Antibody mutations at the surface of a bacterial HRDC domain

An aspartate set in a helix, directly after an arginine, is the most distinctive residue of the site studied here. It belongs to a bacterial HRDC domain-containing protein, and it shares the site with further arginines, several leucines and a loop histidine. The binder was an antibody Fv, numbered sequentially along each chain rather than by an antibody convention. Every structure and every effect on binding described here was computed, and none was measured.

Target sequence: MLSGTGSSGHAPKASSRASAPEAVLDAAALALFERLRAHRMQVASREGVPPYVVASDRSLRDLALLRPRNRDQLLLAHGIGPAKADKYGAGLLEVIAAAG

Starting Fv: VH: QVQLTESGPGLVAPSQSLSITCTVSGFSLTSSAVHWVRQPPGKGLEWLVVIYRDGSTDYNSALKSRLSISKDNSKSQVFLKMNSLQTDDTAMYYCARELKDDYWGQGTTLTVSS VL: DIELTQSPATLSVTPGDSVSLSCRASQSVEKYLHWYQQKSHESPRLLIKYASESVSGIPSRFSGSGSGTDFTLSINSVETEDFGMYFCQQFMGKQTTFGGGTKLEIK

Here is the predicted structure of the unmutated complex.
Amino acid sequence: MLSGTGSSGHAPKASSRASAPEAVLDAAALALFERLRAHRMQVASREGVPPYVVASDRSLRDLALLRPRNRDQLLLAHGIGPAKADKYGAGLLEVIAAAG
Amino acid sequence: QVQLTESGPGLVAPSQSLSITCTVSGFSLTSSAVHWVRQPPGKGLEWLVVIYRDGSTDYNSALKSRLSISKDNSKSQVFLKMNSLQTDDTAMYYCARELKDDYWGQGTTLTVSS
Amino acid sequence: DIELTQSPATLSVTPGDSVSLSCRASQSVEKYLHWYQQKSHESPRLLIKYASESVSGIPSRFSGSGSGTDFTLSINSVETEDFGMYFCQQFMGKQTTFGGGTKLEIK
């Protein structure tokens, strides 16, 4: 489970939240997610920007689940628009392809 | 301004082939994917096929043996072909850019009848 | 491959009513589901993205909820302009699919 336990007083056993916690990633998706996060760290360090400027965790989780094969499919991930796809997409696609 | 316009034969006999063209303007086929979706009269939407900017494709597996898609980037045209038409292929046929925003064509009607 | 089942097939309502439309997936699509509205003689229009996220230009009376296999589109205080067809679409799998639709009619 990637998200923690509930943070509020009604968190026990409650299943309804406005931003529902992400589903548990299976082993393959989790491994890909971790590789994508490592790649993001390398790019962010090289460019001197915060990691979320490259891609948010939500975006990378989407990539690990959707496994895009091309730039058009990258756009299916939340938070990845044409500008991010153009700038960072080739590296992200390479990580995804290597996992398969 | 982004526009997609479908054109096709209107009426086709059973067992014949369909050829429909989607003509696009306001964007380049080298920069966006195009989908085909159909809608039988009074019924829901059925996704058929996508052609990506690089020319690669994904097909609805139930229809894959009868469908082919191609495009001519220089003419801004996407071509859908469907073989072995039956009466239940009667539908409105739409092309759409990316299928995640509001860029759909107005559709063209295909009737498959004697 | 992933089937989407929408229910009910038809809803007849009086303007001002609040309604809920159901979409059920044959296997988990996470939150990779969109909702569309299609008015008579028009192409579909995107209403809700990623199961629950708003779309610019869409009235706030439209909202979505759910994840995994069970999804709901809610319309608070239906207006006469809201009648038409509503479709869910999943994009989790290699093949996108649509539900069969729910017709919203004004009583």
């Amino acid at each position: 489970m990637l998200s923690g336990t509930g943070s509020s007083g009604h968190a026990p056993k409650a299943s309804s939240r406005a931003s529902a916690p992400e589903a548990v990633l299976d082993a393959a998706a989790l491994a890909l997610f971790e590789r994508l996060r490592a790649h993001r760290m390398q790019v962010a360090s090289r460019e001197g920007v915060p990691p979320y400027v490259v891609a948010s965790d939500r975006s990378l989780r989407d990539l690990a689940l959707l496994r895009p094969r091309n730039r058009d499919q990258l756009l299916l991930a939340h938070g990845i628009g044409p500008a991010k796809a153009d700038k960072y997409g080739a590296g992200l696609l390479e990580v995804i392809a290597a996992a398969g | 301004q982004v526009q997609l316009t479908e054109s096709g034969p209107g009426l086709v006999a059973p067992s014949q082939s369909l050829s429909i063209t989607c003509t696009v303007s306001g964007f380049s086929l080298t920069s966006s994917a195009v989908h085909w979706v159909r809608q039988p009269p009074g019924k829901g939407l059925e996704w058929l096929v996508v052609i990506y900017r690089d020319g690669s494709t994904d097909y609805n597996s139930a229809l894959k043996s009868r469908l082919s898609i191609s495009k001519d980037n220089s003419k801004s045209q996407v071509f859908l072909k469907m073989n072995s038409l039956q009466t239940d292929d009667t539908a409105m046929y739409y092309c759409a850019r990316e299928l995640k925003d509001d860029y759909w064509g107005q559709g063209t009607t295909l009737t498959v009848s004697s | 491959d992933i089937e989407l089942t929408q229910s009910p097939a038809t809803l007849s309502v009086t303007p001002g009513d609040s309604v809920s439309l159901s979409c059920r997936a044959s296997q988990s699509v996470e939150k990779y589901l969109h909702w569309y509205q299609q008015k008579s003689h028009e192409s579909p229009r995107l209403l809700i993205k990623y199961a629950s996220e708003s779309v610019s230009g869409i009235p706030s009376r439209f909202s979505g909820s759910g994840s995994g296999t069970d999804f709901t589109l809610s319309i608070n205080s239906v207006e006469t302009e809201d009648f038409g067809m509503y479709f869910c679409q999943q994009f989790m799998g290699k093949q996108t699919t649509f539900g069969g639709g729910t017709k919203l009619e004004i009583k």

In the starting model, the heavy chain covered target R69 to Q73, including that aspartate, D72, and also reached L75. The light chain faced target R58, D62, L65, L66, L76 and H78. Each design was made from the reference, the best design up to that point, and compared with it. The starting Fv was the first reference.

1. Heavy-chain T30S/D102S was predicted to destabilize the complex greatly. Neither T30, in CDR-H1, nor D102, in CDR-H3, had touched the target consistently, and the mutant could not be placed with confidence. The contacts did not explain the loss, although an effect on loop shape was possible.

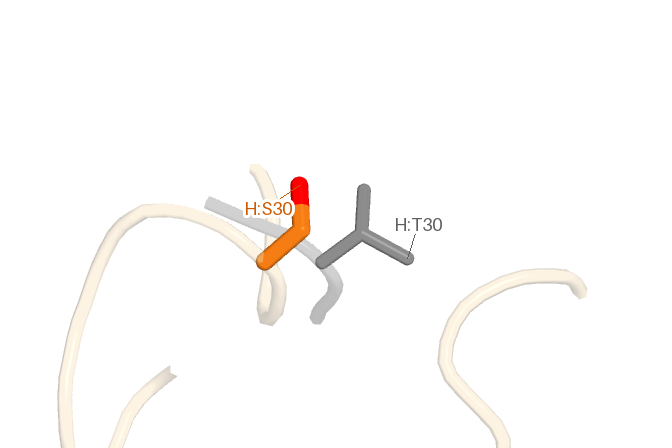
Heavy-chain T30S is overlaid on the reference pose, old side chain gray and new orange, with no target residue (blue in these close-ups) near enough to draw. Throughout, dashed lines are the polar contacts of just the one model drawn; some don't hold up in repeat predictions, and the text doesn't count them.

2. With light-chain M92V, predicted affinity fell sharply. The CDR-L3 methionine had rested against target L65, whereas the valine mutant had no reliable pose. Valine is also hydrophobic, but it is short and branched and may have lacked the reach.

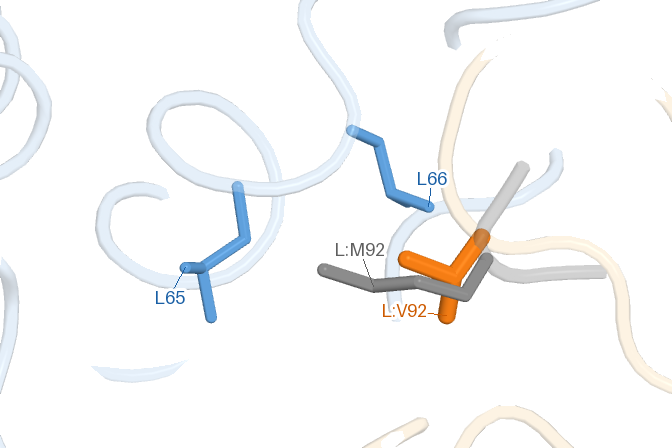
Light-chain M92V is shown with target L65 and L66.

3. Heavy-chain A33F/D54L was expected to be a much weaker binder. A33, in CDR-H1, had lain against target D72, while D54, in CDR-H2, had no regular partner. The new binding mode was uncertain. A phenyl ring could have crowded the aspartate, but the two mutations were not separated.

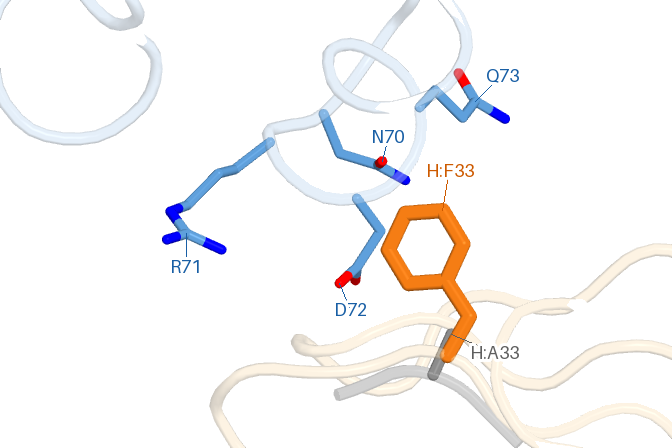
Heavy-chain A33F is overlaid on the reference pose near target N70, R71, D72 and Q73.

4. Heavy-chain Y52K/S56M lowered predicted affinity. In CDR-H2, Y52 had covered target N70, D72 and Q73 and hydrogen-bonded to Q73, while S56 only grazed N70. No dependable structure emerged. Lysine lacks the tyrosine's broad ring and methionine lacks the serine's hydroxyl, so either could have contributed.

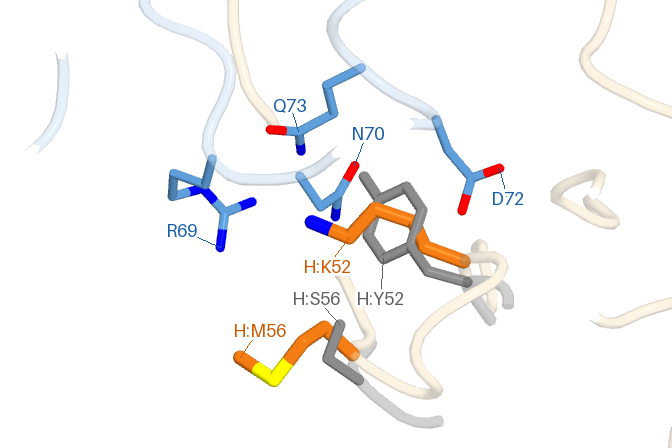
Heavy-chain Y52K/S56M is overlaid on the reference pose near target R69, N70, D72 and Q73.

5. Heavy-chain S31A with light-chain Y32F was predicted to destabilize the complex severely. S31, in CDR-H1, had only brushed target R71 and D72. Y32, in CDR-L1, had hydrogen-bonded to target D62 and lain against D62, L65 and L66. The mutant's pose was unresolved. Phenylalanine cannot supply that hydrogen bond, a plausible cost, but the serine lost its hydroxyl as well.

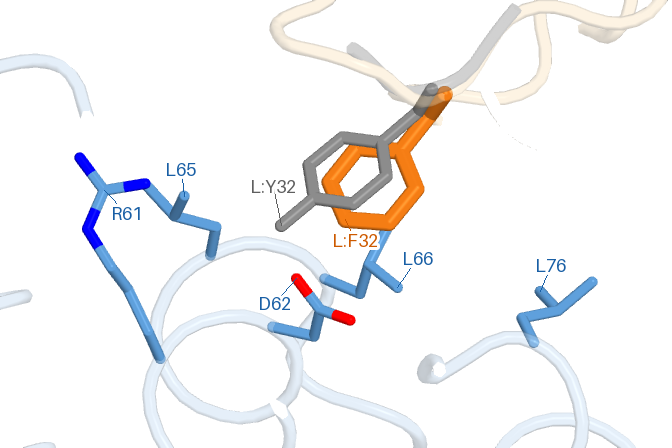
Light-chain Y32F is overlaid on the reference pose near target R61, D62, L65, L66 and L76.

6. For light-chain F91L, the predicted fall in affinity was large. The CDR-L3 phenylalanine had pressed against target L76, and the leucine mutant was not convincingly docked. Among these particular neighbors, the smaller side chain may have left L76 too loosely covered.

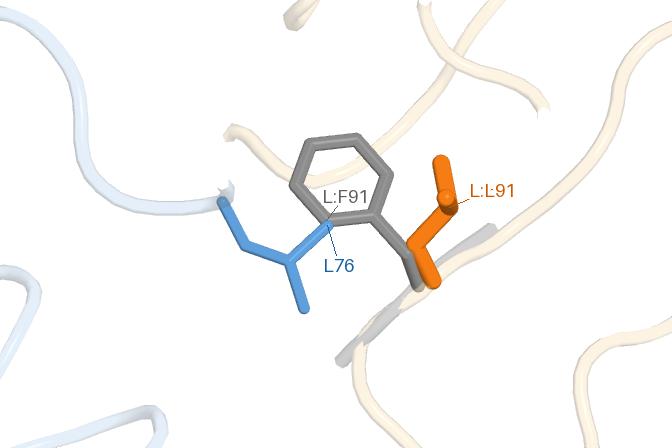
Light-chain F91L is overlaid on the reference pose beside target L76.

7. Light-chain Y50A was expected to bind far more weakly. This CDR-L2 tyrosine had hydrogen-bonded to the backbone of target L76 and leaned on H78. A methyl group can do neither, which probably explained the loss, though the mutant yielded no trustworthy model to inspect.

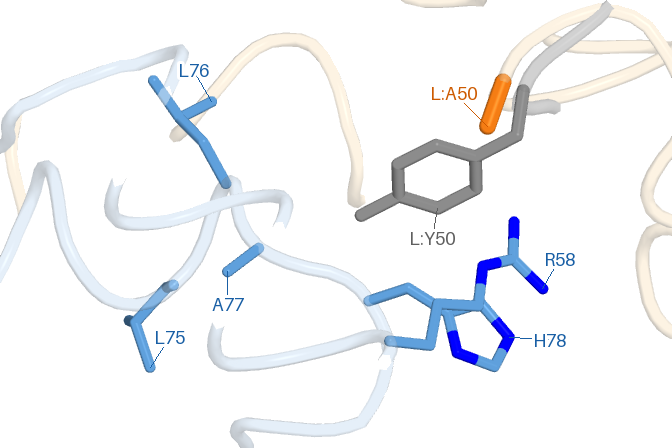
Light-chain Y50A is overlaid on the reference pose near target R58, L75, L76, A77 and H78.

8. Heavy-chain K100H with light-chain Y32D brought a steep drop in predicted affinity. K100, in CDR-H3, had lain along target L75 and hydrogen-bonded to its backbone. The mutant's contacts could not be established. Histidine might not have reached that backbone, and aspartate in place of Y32 would have faced the like charge of target D62, but the costs could not be apportioned.

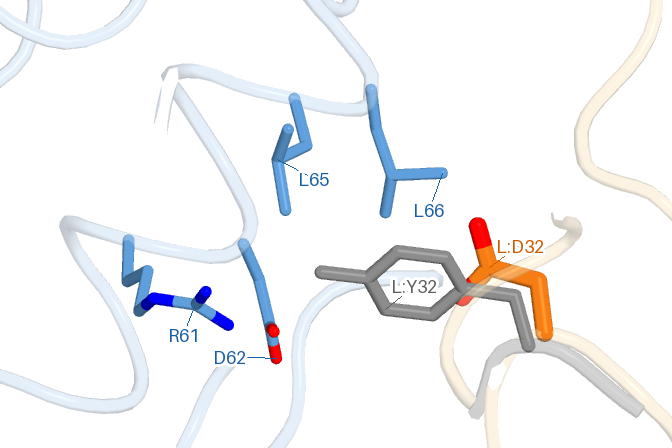
Light-chain Y32D is overlaid on the reference pose near target R61, D62, L65 and L66.

9. Heavy-chain S31I was predicted to destabilize the complex strongly. The serine's light touch on target R71 and D72 offered little explanation, and the isoleucine mutant lacked a credible pose. A bulky nonpolar group may have sat poorly beside these charged residues.

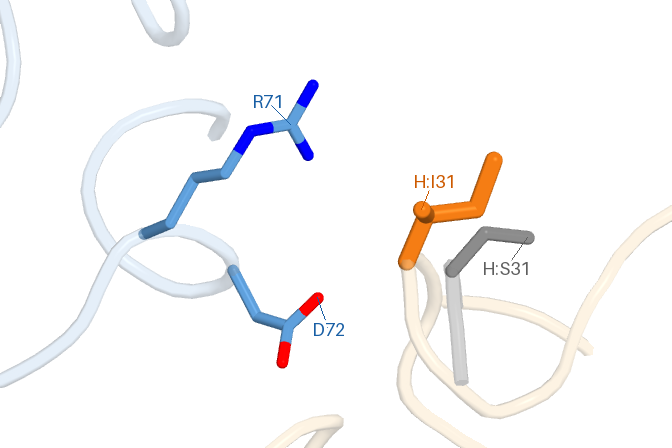
Heavy-chain S31I is overlaid on the reference pose near target R71 and D72.

10. Predicted affinity fell far below the reference with light-chain Y32K. Lysine could in principle have paired with target D62, yet no well-defined complex was obtained. This single mutation suggested that opposite charge was no substitute for tyrosine, which offered a hydroxyl to D62 and a ring to L65 and L66.

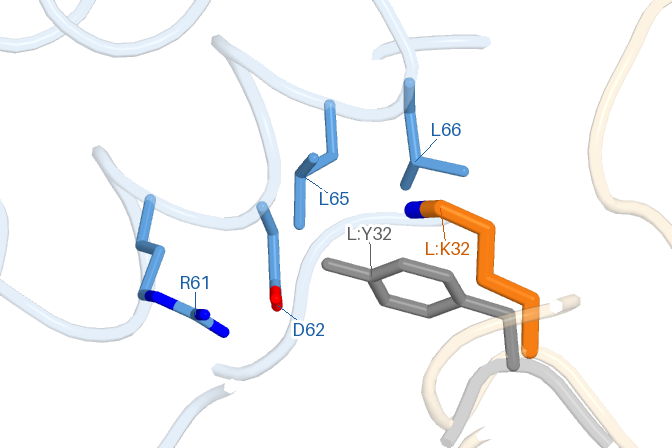
Light-chain Y32K is overlaid on the reference pose near target R61, D62, L65 and L66.

11. Heavy-chain Y52L was expected to be a far weaker binder. Leucine retained hydrophobic bulk but had neither the flat face that covered target N70, D72 and Q73 nor a group to hydrogen-bond to Q73. Its placement remained doubtful, and this polar patch appeared to need more than nonpolar filling.

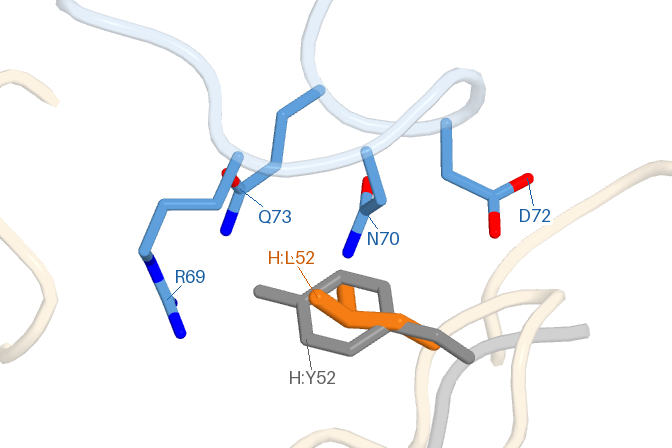
Heavy-chain Y52L is overlaid on the reference pose near target R69, N70, D72 and Q73.

12. Heavy-chain S31D with light-chain Y50A was predicted to destabilize the complex markedly, and gave no secure pose. The aspartate might have attracted target R71 or repelled D72. Whichever it did, it did not offset removal of the tyrosine facing L76 and H78, a mutation already costly alone.

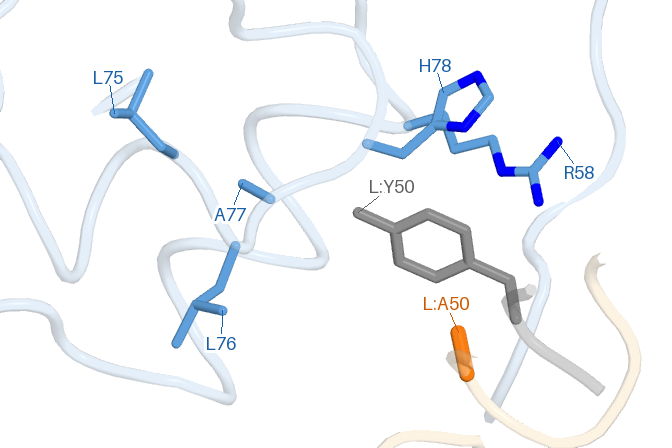
Light-chain Y50A is shown with target R58, L75, L76, A77 and H78.

13. Heavy-chain D58Y was expected to be a weaker binder. The CDR-H2 aspartate had formed a salt bridge with target R69, which neutral tyrosine cannot make. Loss of that pairing was a likely cause, although the mutant's orientation was uncertain.

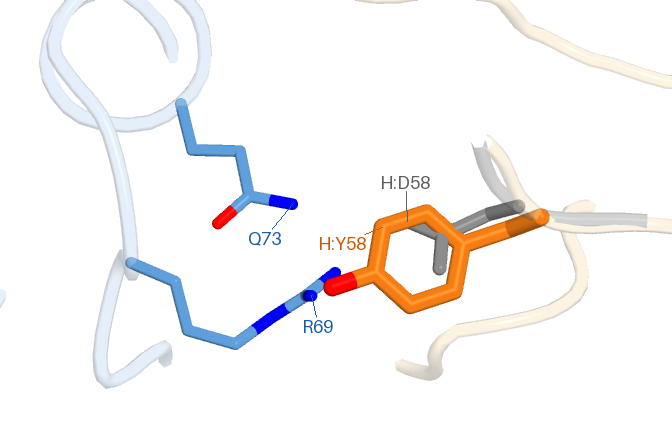
Heavy-chain D58Y is overlaid on the reference pose near target R69 and Q73.

14. Light-chain Y50A/F91L reduced predicted affinity greatly, as each mutation had separately. Together they removed the hydrogen-bonding partner of the target L76 backbone and a ring that lay against the same residue. The model was unreliable, and there was no sign of compensation.

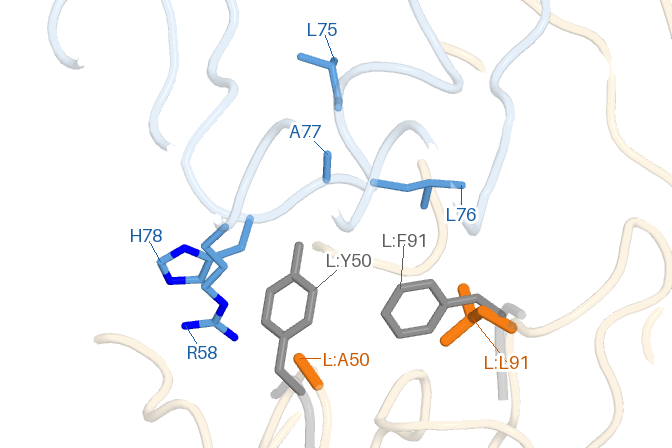
Light-chain Y50A/F91L is overlaid on the reference pose near target R58, L75, L76, A77 and H78.

15. Heavy-chain R53H/D58E was predicted to destabilize the complex. R53, in CDR-H2, had lain against target R71 despite their like charges, and engaged D72 through a salt bridge and a backbone hydrogen bond. The new contacts were undetermined. Mostly neutral histidine would pair poorly with D72, and the longer glutamate might have been misaligned with R69, so either could have mattered. The starting Fv remained the reference.

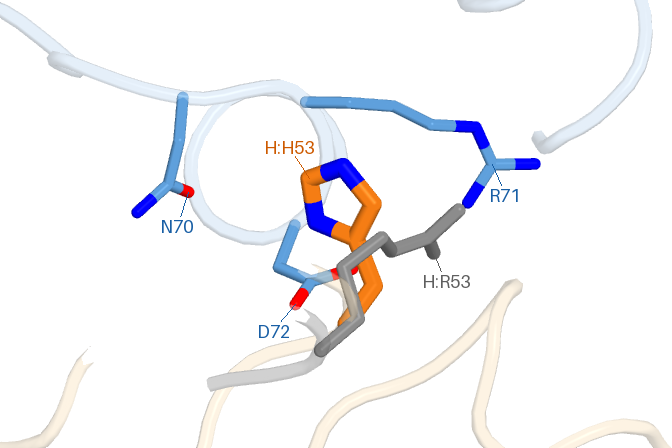
Heavy-chain R53H is shown with target N70, R71 and D72.

16. Light-chain K31D/T96Y was predicted to stabilize the complex greatly and became the reference. K31, in CDR-L1, had only skimmed target A20. The aspartate formed a salt bridge with target R58, though it also lay near the like charge of D62. In CDR-L3, T96 had made no consistent contact, and the tyrosine just reached Q73 and L76.

Elsewhere, heavy-chain S56 and D58 gained hydrogen bonds to target N70 and Q73, respectively, and light-chain K94 gained one to the L66 backbone. Light-chain E53 lost its salt bridge with R58, and light-chain M92 lost contact with L65. The charge reversal plausibly suited this arginine-rich surface, but the tyrosine could also have helped reseat the Fv, and neither mutation was tested alone.

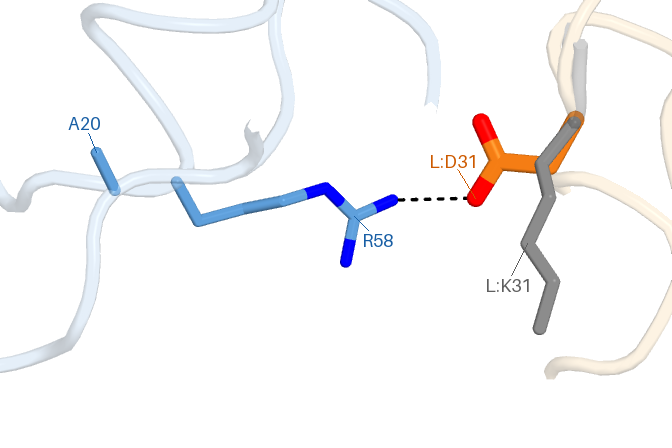
Light-chain K31D is shown with target A20 and R58.

17. Light-chain F91L, now added to K31D/T96Y, raised predicted affinity and was carried forward. Where phenylalanine had pressed on target L76, leucine only grazed L66 and L76. Light-chain D31 gained packing and a hydrogen bond with H78, and heavy-chain R53 recovered its salt bridge with D72. Light-chain Y32 lost contact with L65, and light-chain E53 lost a hydrogen bond to H78. The contrast with design 6 showed that the effect depended on background. With a larger residue at light-chain position 96, a smaller one at 91 may have let the interface settle.

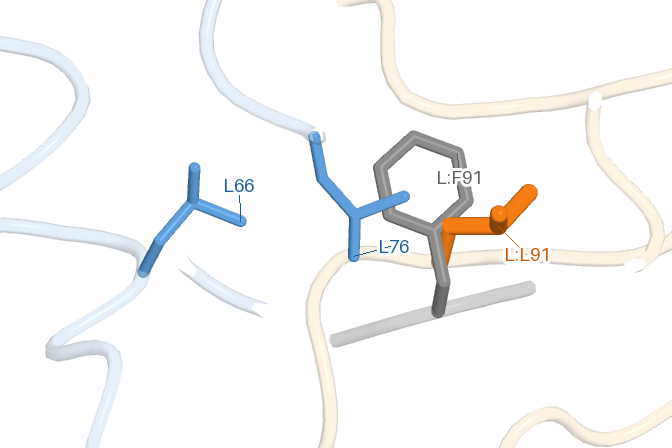
Light-chain F91L is shown with target L66 and L76.

18. Heavy-chain Y52D was expected to be a much weaker binder than the new reference, which was retained. The mutant could not be positioned reliably. Aspartate removed the ring covering target N70, D72 and Q73 and would have put negative charge near D72. Since leucine had also been costly here, losing the tyrosine was probably at least part of the cause.

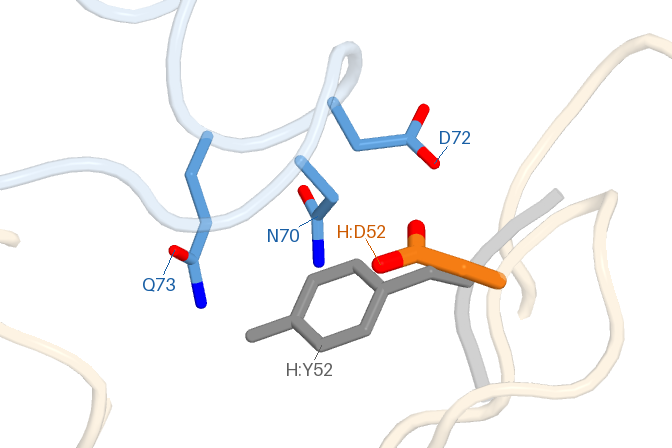
Heavy-chain Y52D is overlaid on the reference pose near target N70, D72 and Q73.

The best design overall was design 17, carrying light-chain K31D/F91L/T96Y and an unchanged heavy chain. Its interface was modelled with confidence, and its predicted affinity was far above that of the starting Fv.

Final Fv: VH: QVQLTESGPGLVAPSQSLSITCTVSGFSLTSSAVHWVRQPPGKGLEWLVVIYRDGSTDYNSALKSRLSISKDNSKSQVFLKMNSLQTDDTAMYYCARELKDDYWGQGTTLTVSS VL: DIELTQSPATLSVTPGDSVSLSCRASQSVEDYLHWYQQKSHESPRLLIKYASESVSGIPSRFSGSGSGTDFTLSINSVETEDFGMYFCQQLMGKQYTFGGGTKLEIK

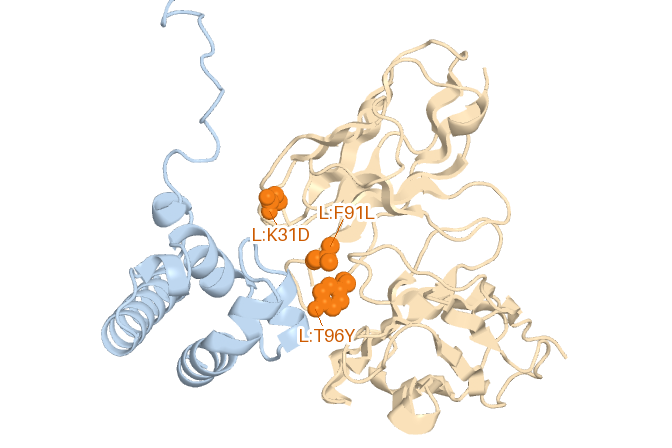
The whole final complex is shown with the target pale blue, the binder pale orange and the mutated side chains as orange spheres.

The predictions favored tyrosines that combined packing with hydrogen bonding: heavy-chain Y52 at target N70, D72 and Q73, light-chain Y32 at D62, L66 and H78, and light-chain Y50 at the L76 backbone and H78. Complementary charges surrounded them in the final model. Light-chain D31 paired with target R58, light-chain E30 with R61, heavy-chain D58 with R69, and heavy-chain R53 with D72. Heavy-chain K100 and light-chain K94 bonded to the target backbone, and the long side chain of light-chain M92 lay against L65 and L66.

The predictions argued against replacing those tyrosines, shortening light-chain M92 or removing the charge of heavy-chain D58. They also disfavored bulk near target D72, at heavy-chain position 31 and, less certainly, 33. At light-chain position 91, they favored phenylalanine in the starting background and leucine only in the company of K31D/T96Y.